A shallow site built from helices poses a problem of fit: a binder must cover exposed nonpolar side chains while accommodating the polar and charged groups around them. The target here is such a surface on bacterial 7,8-dihydroneopterin aldolase, and the binder is a 91-residue minibinder. All structures and changes in binding come from computation, and none has been measured.

Target sequence: MSDVIEIRGLRVSAIVGVLPEERDREQPLVIDLDLERPFGASATSDDVASTTNYAVVLALVESIVIEGRFQLLETLAHRAARAVLDFDHDIVWVRLRAHKVRPPVPQDVATLGVSCTLHRDT

Starting binder sequence: QRIEDALRRFSPAQLDELIAATERALAEDKSDGVVNLRAPGSGIAAGDNVAMFFFPSEDGDEDAPRDVIVAADRDGLRRLLALAREYRRRQ

Computed backbone of the complex, before any changes:
Amino acid sequence: MSDVIEIRGLRVSAIVGVLPEERDREQPLVIDLDLERPFGASATSDDVASTTNYAVVLALVESIVIEGRFQLLETLAHRAARAVLDFDHDIVWVRLRAHKVRPPVPQDVATLGVSCTLHRDT
Amino acid sequence: QRIEDALRRFSPAQLDELIAATERALAEDKSDGVVNLRAPGSGIAAGDNVAMFFFPSEDGDEDAPRDVIVAADRDGLRRLLALAREYRRRQ
Repeated sequence: MSDVIEIRGLRVSAIVGVLPEERDREQPLVIDLDLERPFGASATSDDVASTTNYAVVLALVESIVIEGRFQLLETLAHRAARAVLDFDHDIVWVRLRAHKVRPPVPQDVATLGVSCTLHRDT
Repeated sequence: QRIEDALRRFSPAQLDELIAATERALAEDKSDGVVNLRAPGSGIAAGDNVAMFFFPSEDGDEDAPRDVIVAADRDGLRRLLALAREYRRRQ
């Protein structure tokens, strides 16, 4: 069974990238998260204590992205995804997608980003 | 690792900083909070409604202070504050 918590469109303004203009100015990023965690008791009991504290997850991810000032989106995505996976031991896997809203490339692309998926070691 | 394991590595000054920063976060009118400080540690420590994330350092020295993010809801911040005060008192 694959029960997934979906978070879409977390907007963060952060320093990320290697270009000089990227190091000097925050840019808008959009982050999506998928967390596989059995709904289990929360689906039948309506009990908040039996599910993922996504408020903490969102704060954790947002803070890592802002404070990390990463050069690479790959590093940003991996670090944030790892932190989420390690935060809640009932999470089976995390997928984190991060993309630049205005990619700093001459080509006409809508977005440029990365997707990182981490599974709990079995 | 648990929050308690991480706090055992904090000096009295680092515990004082954590206490002060957590008090400031609780004084804000928000549903969740983030605390930033510098302290030794690695990886992530987690507890009830609290996550403590240690940024890696380029030197790889686990005993050197590094940037730390604490993310928690208000219940988590209150519990963290109580725990940090308990560890500080034991010092």

The binder lays its strands across the target's Val56, Ala59, Leu60, Ile64, Ala83 and Phe87, with Asn53, Ser63, Glu67 and Asp86 nearby. Each round edits the parent sequence, meaning the best design up to that point.

## Round 1: Ile69Tyr

Binder Ile69, on strand 4, rests against target Ser63, Ile64 and Glu67. Judged against the parent sequence, the Ile69Tyr variant's predicted hold is far looser. No reliable pose emerges, possibly because the long, rigid phenol cannot fit where isoleucine sits.

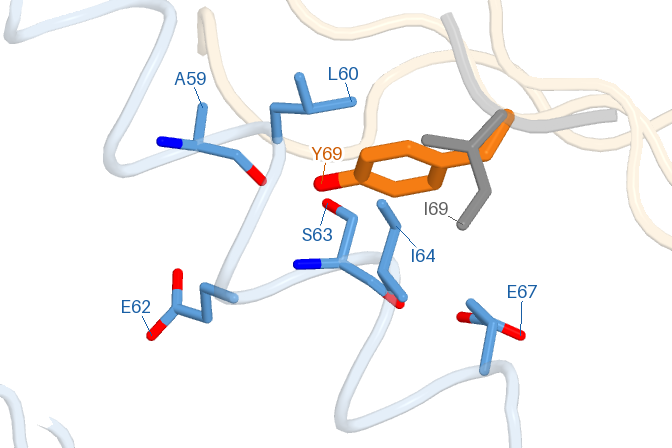
Ile69Tyr is laid onto the parent pose near target Ser63, Ile64 and Glu67, with the old side chain gray, the new one orange and target residues blue. Only one of the repeated predictions is pictured each time, with dashes for its possible hydrogen bonds; only those that persist from model to model count as bonds in the text.

## Round 2: Asp48Pro

Binder Asp48 lies in a loop and makes no steady target contact. The Asp48Pro variant is predicted to bind far worse, and its placement is uncertain. Contacts do not explain this, although proline may distort the loop carrying Asn49, which hydrogen-bonds to target Asn53.

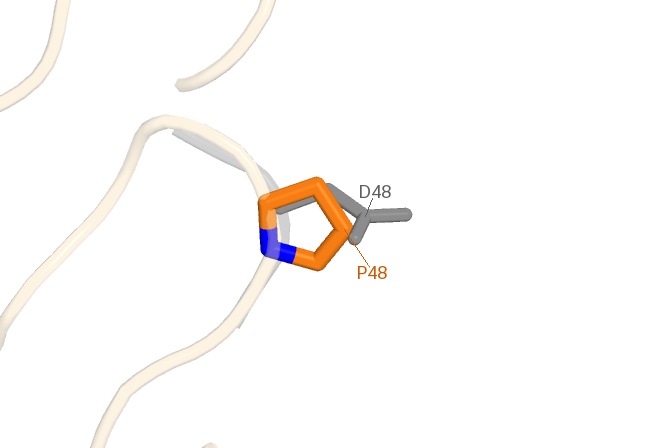
Asp48Pro is laid onto the parent pose, with no target residue close enough to draw.

## Round 3: Asn36Arg

Binder Asn36, on strand 1, only grazes target Glu67. Predicted binding by the Asn36Arg variant surpasses that of the parent sequence, and the edit is carried forward. Arg36 lies against Glu67 and forms a salt bridge with it, apparently supplying the reach and charge that asparagine lacks.

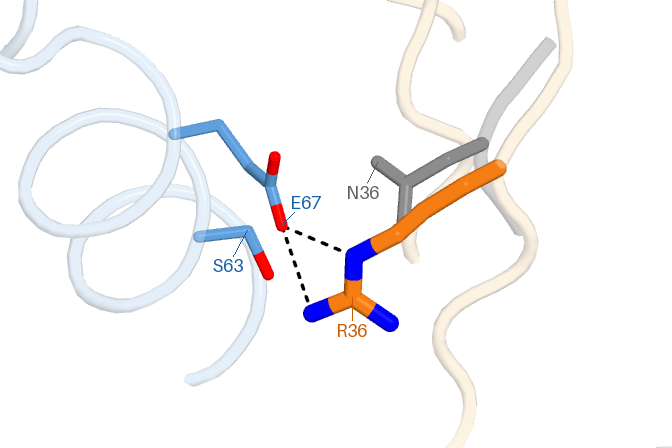
Asn36Arg is shown with target Ser63 and Glu67.

## Round 4: Arg36Ser/Ala71Trp

Binder Arg36 pairs with target Glu67, while Ala71, on strand 4, sits against target Ala59 and Leu60. The Arg36Ser/Ala71Trp variant's computed hold is far looser than the parent's. No dependable pose is found. Serine removes the charge and tryptophan probably crowds the helix, but the two effects cannot be separated.

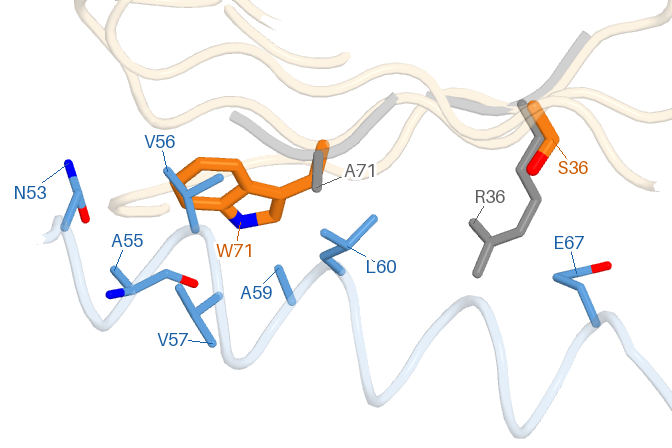
Arg36Ser/Ala71Trp is laid onto the parent pose near target Val56, Ala59, Leu60 and Glu67.

## Round 5: Ala72Leu

Binder Ala72, on strand 4, makes marginal contact with target Val56. The Ala72Leu variant is expected to bind far worse. It cannot be placed with confidence, so the cause is unclear; the added bulk may disturb the binder's own packing.

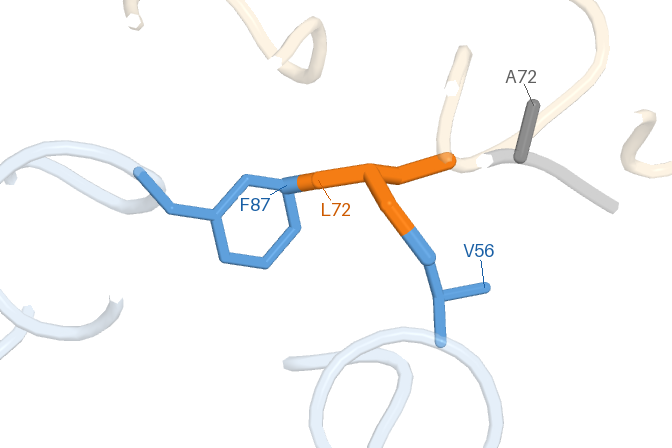
Ala72Leu is shown with target Val56 and Phe87.

## Round 6: Ile44Val/Phe55Ala

Binder Ile44, on strand 2, contacts target Ala83, Asp86 and Phe87, and loop residue Phe55 covers target Ile64, Glu67 and Gly68. Modelled binding by the Ile44Val/Phe55Ala variant trails that of the parent sequence. Val44 merely brushes Ala83, as Ala55 does Glu67. The pose shifts and the Arg36 salt bridge is lost, suggesting that shortening both side chains unsettles the interface.

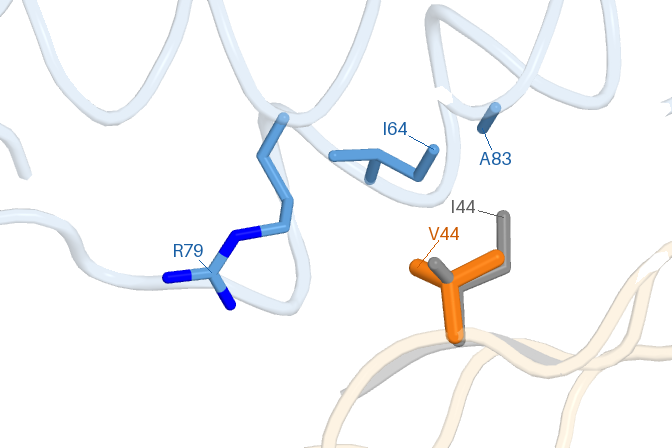
Ile44Val is shown near target Ile64, Arg79 and Ala83, with the parent laid onto the new pose.

## Round 7: Phe55Arg

Phe55Arg replaces the binder's ring over target Ile64, Glu67 and Gly68 with a cation. Relative to the parent sequence, the predicted hold is looser. Arg55 forms a salt bridge with Glu67, but the binder shifts and Arg36 loses its own. The edit seems to swap one ion pair for another while giving up nonpolar contact.

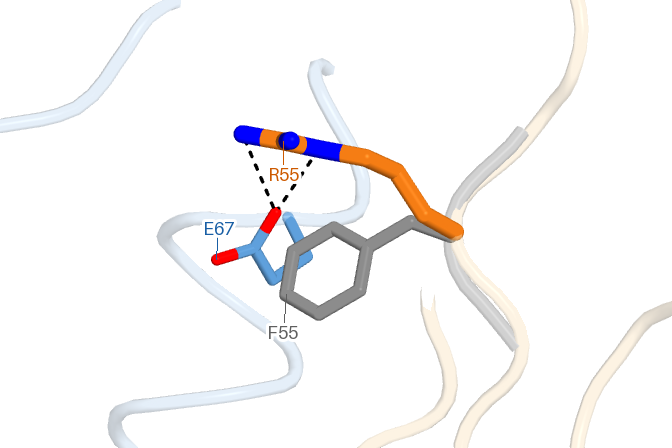
Phe55Arg is shown beside target Glu67, with the parent laid onto the new pose.

## Round 8: Phe55Ala

Phe55Ala alone removes the same ring from target Ile64, Glu67 and Gly68. The variant is predicted to bind about as well as the parent sequence, which stays in place. Ala55 scarcely reaches Glu67 and the pose shifts, but the Arg36 salt bridge survives and binder Asn49 gains a backbone hydrogen bond with target Phe87. The ring thus appears dispensable, and the loss in round 6 probably involves Ile44Val, at least in that pairing.

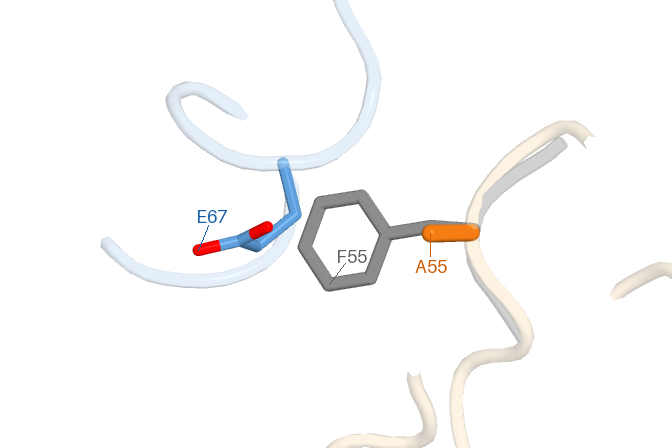
Phe55Ala is shown beside target Glu67, with the parent laid onto the new pose.

## Round 9: Ala46Ser

Binder Ala46, on strand 2, leans on target Phe87. Computed binding by the Ala46Ser variant resembles that of the parent sequence, and alanine is retained. Ser46 only skims target Asp86, which suggests that the contact with Phe87 from this position contributes little.

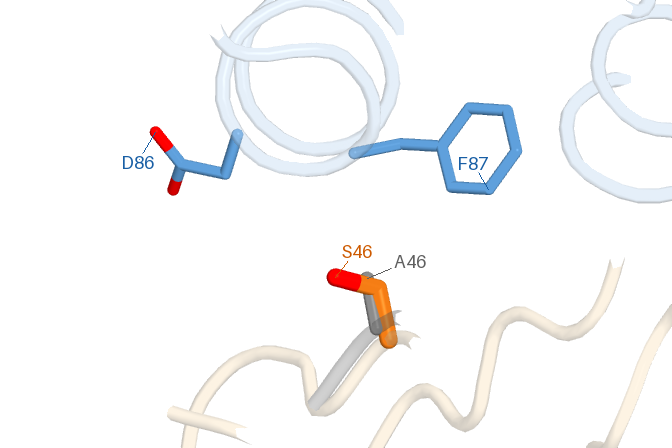
Ala46Ser is shown with target Asp86 and Phe87.

## Round 10: Arg36Pro/Ala71Gly

These edits replace the binder's partner for target Glu67 and its methyl group against target Ala59 and Leu60. The Arg36Pro/Ala71Gly variant's modelled hold is looser than the parent's. In a shifted pose, Pro36 has no stable contact and Gly71 lightly touches target Val56, Leu60 and Phe87. Either edit could be responsible, since both remove interactions and both residues tend to destabilize strands.

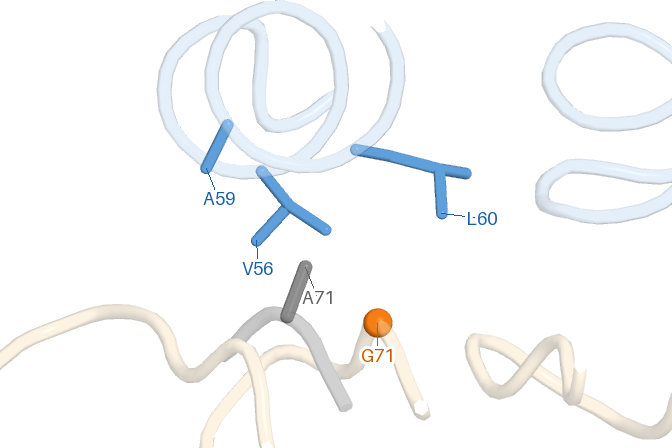
Ala71Gly is shown with target Val56, Ala59 and Leu60.

## Round 11: Asp32Val

Binder Asp32, on strand 1, just reaches target Ala59. The Asp32Val variant is predicted to bind far better and becomes the parent sequence. Val32 settles against target Ala55 and Val56. This nonpolar patch probably suits valine better than a carboxylate that is costly to desolvate, and a β-branched residue may also steady the strand.

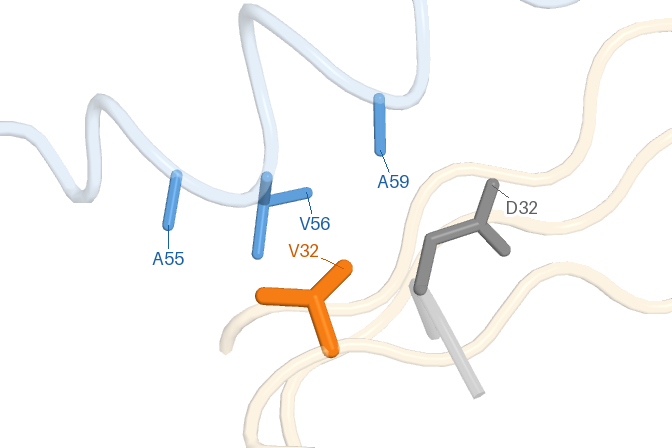
Asp32Val is shown near target Ala55, Val56 and Ala59, with the previous binder laid onto the new pose.

## Round 12: Ile44Val/Phe53Tyr

Binder Ile44 now contacts target Ala83 and Asp86, and Phe53, on strand 3, spans target Ile64 and Ala83. Predicted binding by the Ile44Val/Phe53Tyr variant exceeds that of the parent sequence, and both edits are kept. Each new residue retains the same partners, while binder Phe55 loses contact with Ile64. The contacts do not explain the gain, and neither edit can be credited alone.

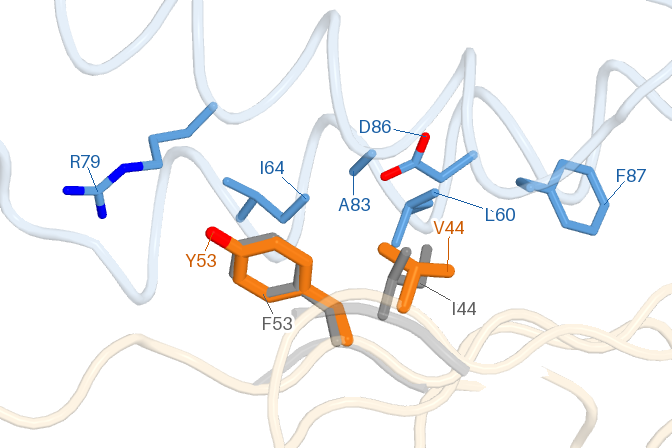
Ile44Val/Phe53Tyr is shown with target Leu60, Ile64, Arg79, Ala83, Asp86 and Phe87.

## Round 13: Ala71Phe

Ala71Phe puts a ring where the binder's methyl meets target Ala59 and Leu60. Judged against the parent sequence, the predicted hold is far looser. Phe71 keeps both partners and adds target Ser63, but binder Ile69 loses Ser63 and Arg36 no longer packs against Glu67. The ring plausibly wedges its neighbours away from the helix.

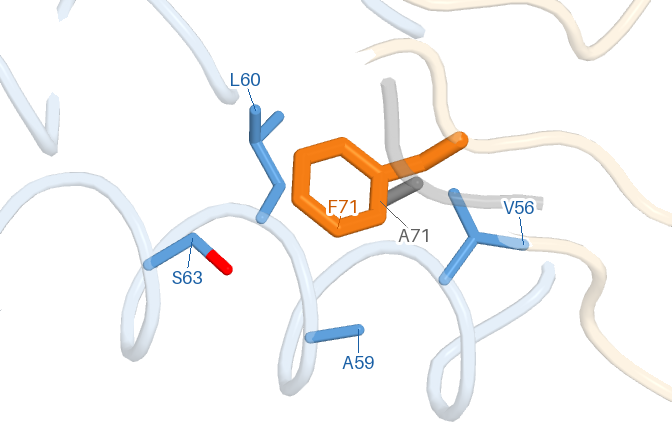
Ala71Phe is shown with target Val56, Ala59, Leu60 and Ser63.

## Round 14: Val50Phe

Binder Val50, on strand 3, has only glancing contact with target Phe87. The Val50Phe variant is expected to bind about the same and is not adopted. Phe50 only brushes target Val56 and Phe87, so the ring probably buries little extra surface.

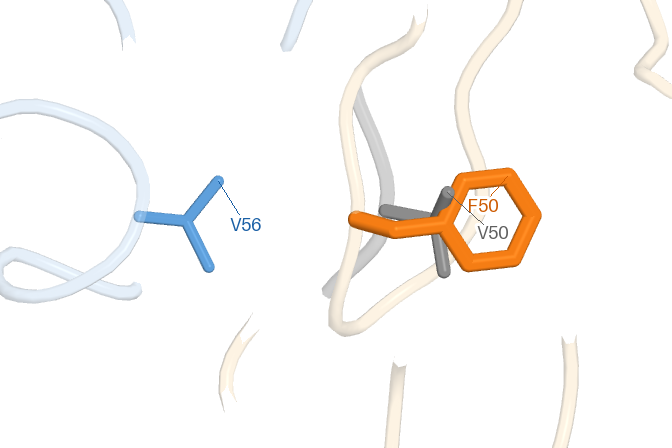
Val50Phe is shown with target Val56.

## Round 15: Val50Leu

Val50Leu lengthens the same binder side chain at the fringe of target Phe87. Modelled binding resembles that of the parent sequence, and valine stays. Leu50 grazes target Val56 and Phe87, and binder Phe55 regains target Ile64. Position 50 appears peripheral and tolerant of different nonpolar shapes.

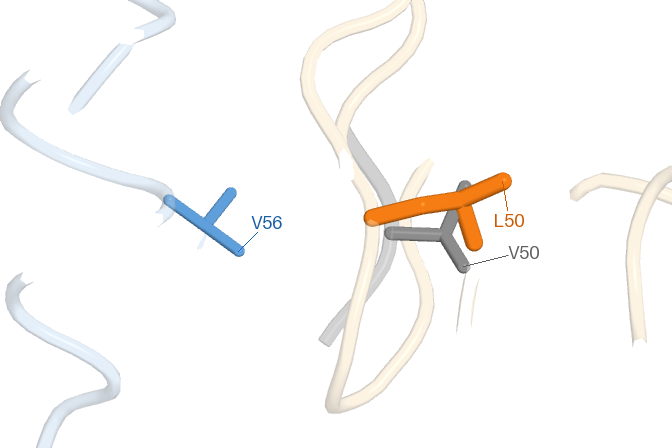
Val50Leu is shown with target Val56.

## Round 16: Ala71Gln

Ala71Gln substitutes a flexible amide for the binder's methyl against target Ala59 and Leu60. The computed hold is far looser than the parent's. Gln71 keeps those contacts and hydrogen-bonds to target Ser63, while binder Ile69 exchanges target Ile64 for Glu67. Since polar and aromatic replacements both fare poorly, size is the likely problem.

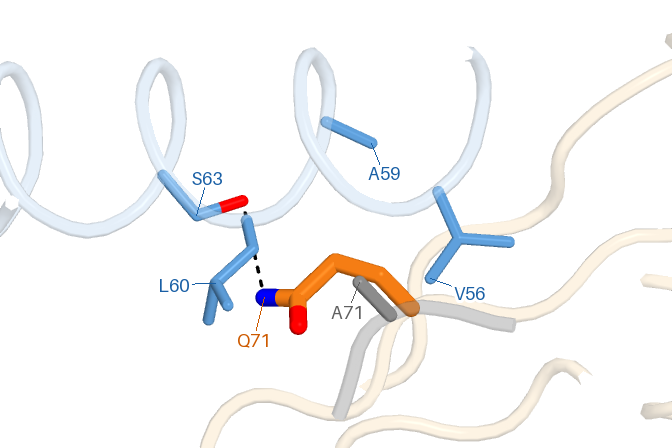
Ala71Gln is shown with target Val56, Ala59, Leu60 and Ser63.

## Final design and site preferences

The best design of the series is Asp32Val/Asn36Arg/Ile44Val/Phe53Tyr. It is predicted to bind far better than the starting sequence, and its interface is modelled with confidence.

Final binder sequence: QRIEDALRRFSPAQLDELIAATERALAEDKSVGVVRLRAPGSGVAAGDNVAMYFFPSEDGDEDAPRDVIVAADRDGLRRLLALAREYRRRQ

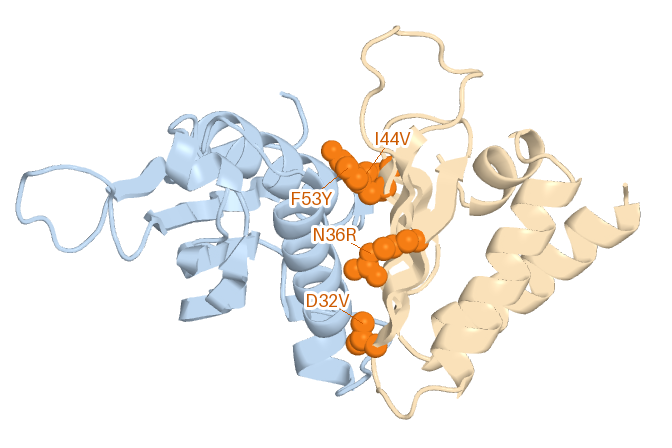
The final complex is shown with the target pale blue, the binder pale orange and side chains that differ from the start as orange spheres.

The predictions favor a close-fitting, largely nonpolar sheet with polar partners at its edges. The clearest gains come from valine at binder position 32, against target Ala55, and arginine at 36, paired with target Glu67. Between them, the favored arrangement is a small Ala71 over target Ala59 and Leu60, an aliphatic Ile69 over Ser63 and Ile64, and Val44 together with aromatic Tyr53 around Ala83. Binder Ala51 covers target Leu60 and Phe87, and Asn49 and Asp73 hydrogen-bond to target Asn53, although these three positions are untested.

Binder positions 46, 50 and 55 allow some variation. The predictions disfavor large side chains at 71, even one that adds a hydrogen bond, as well as tyrosine at 69, leucine at 72, proline at 48 and a second arginine, at 55, directed toward target Glu67.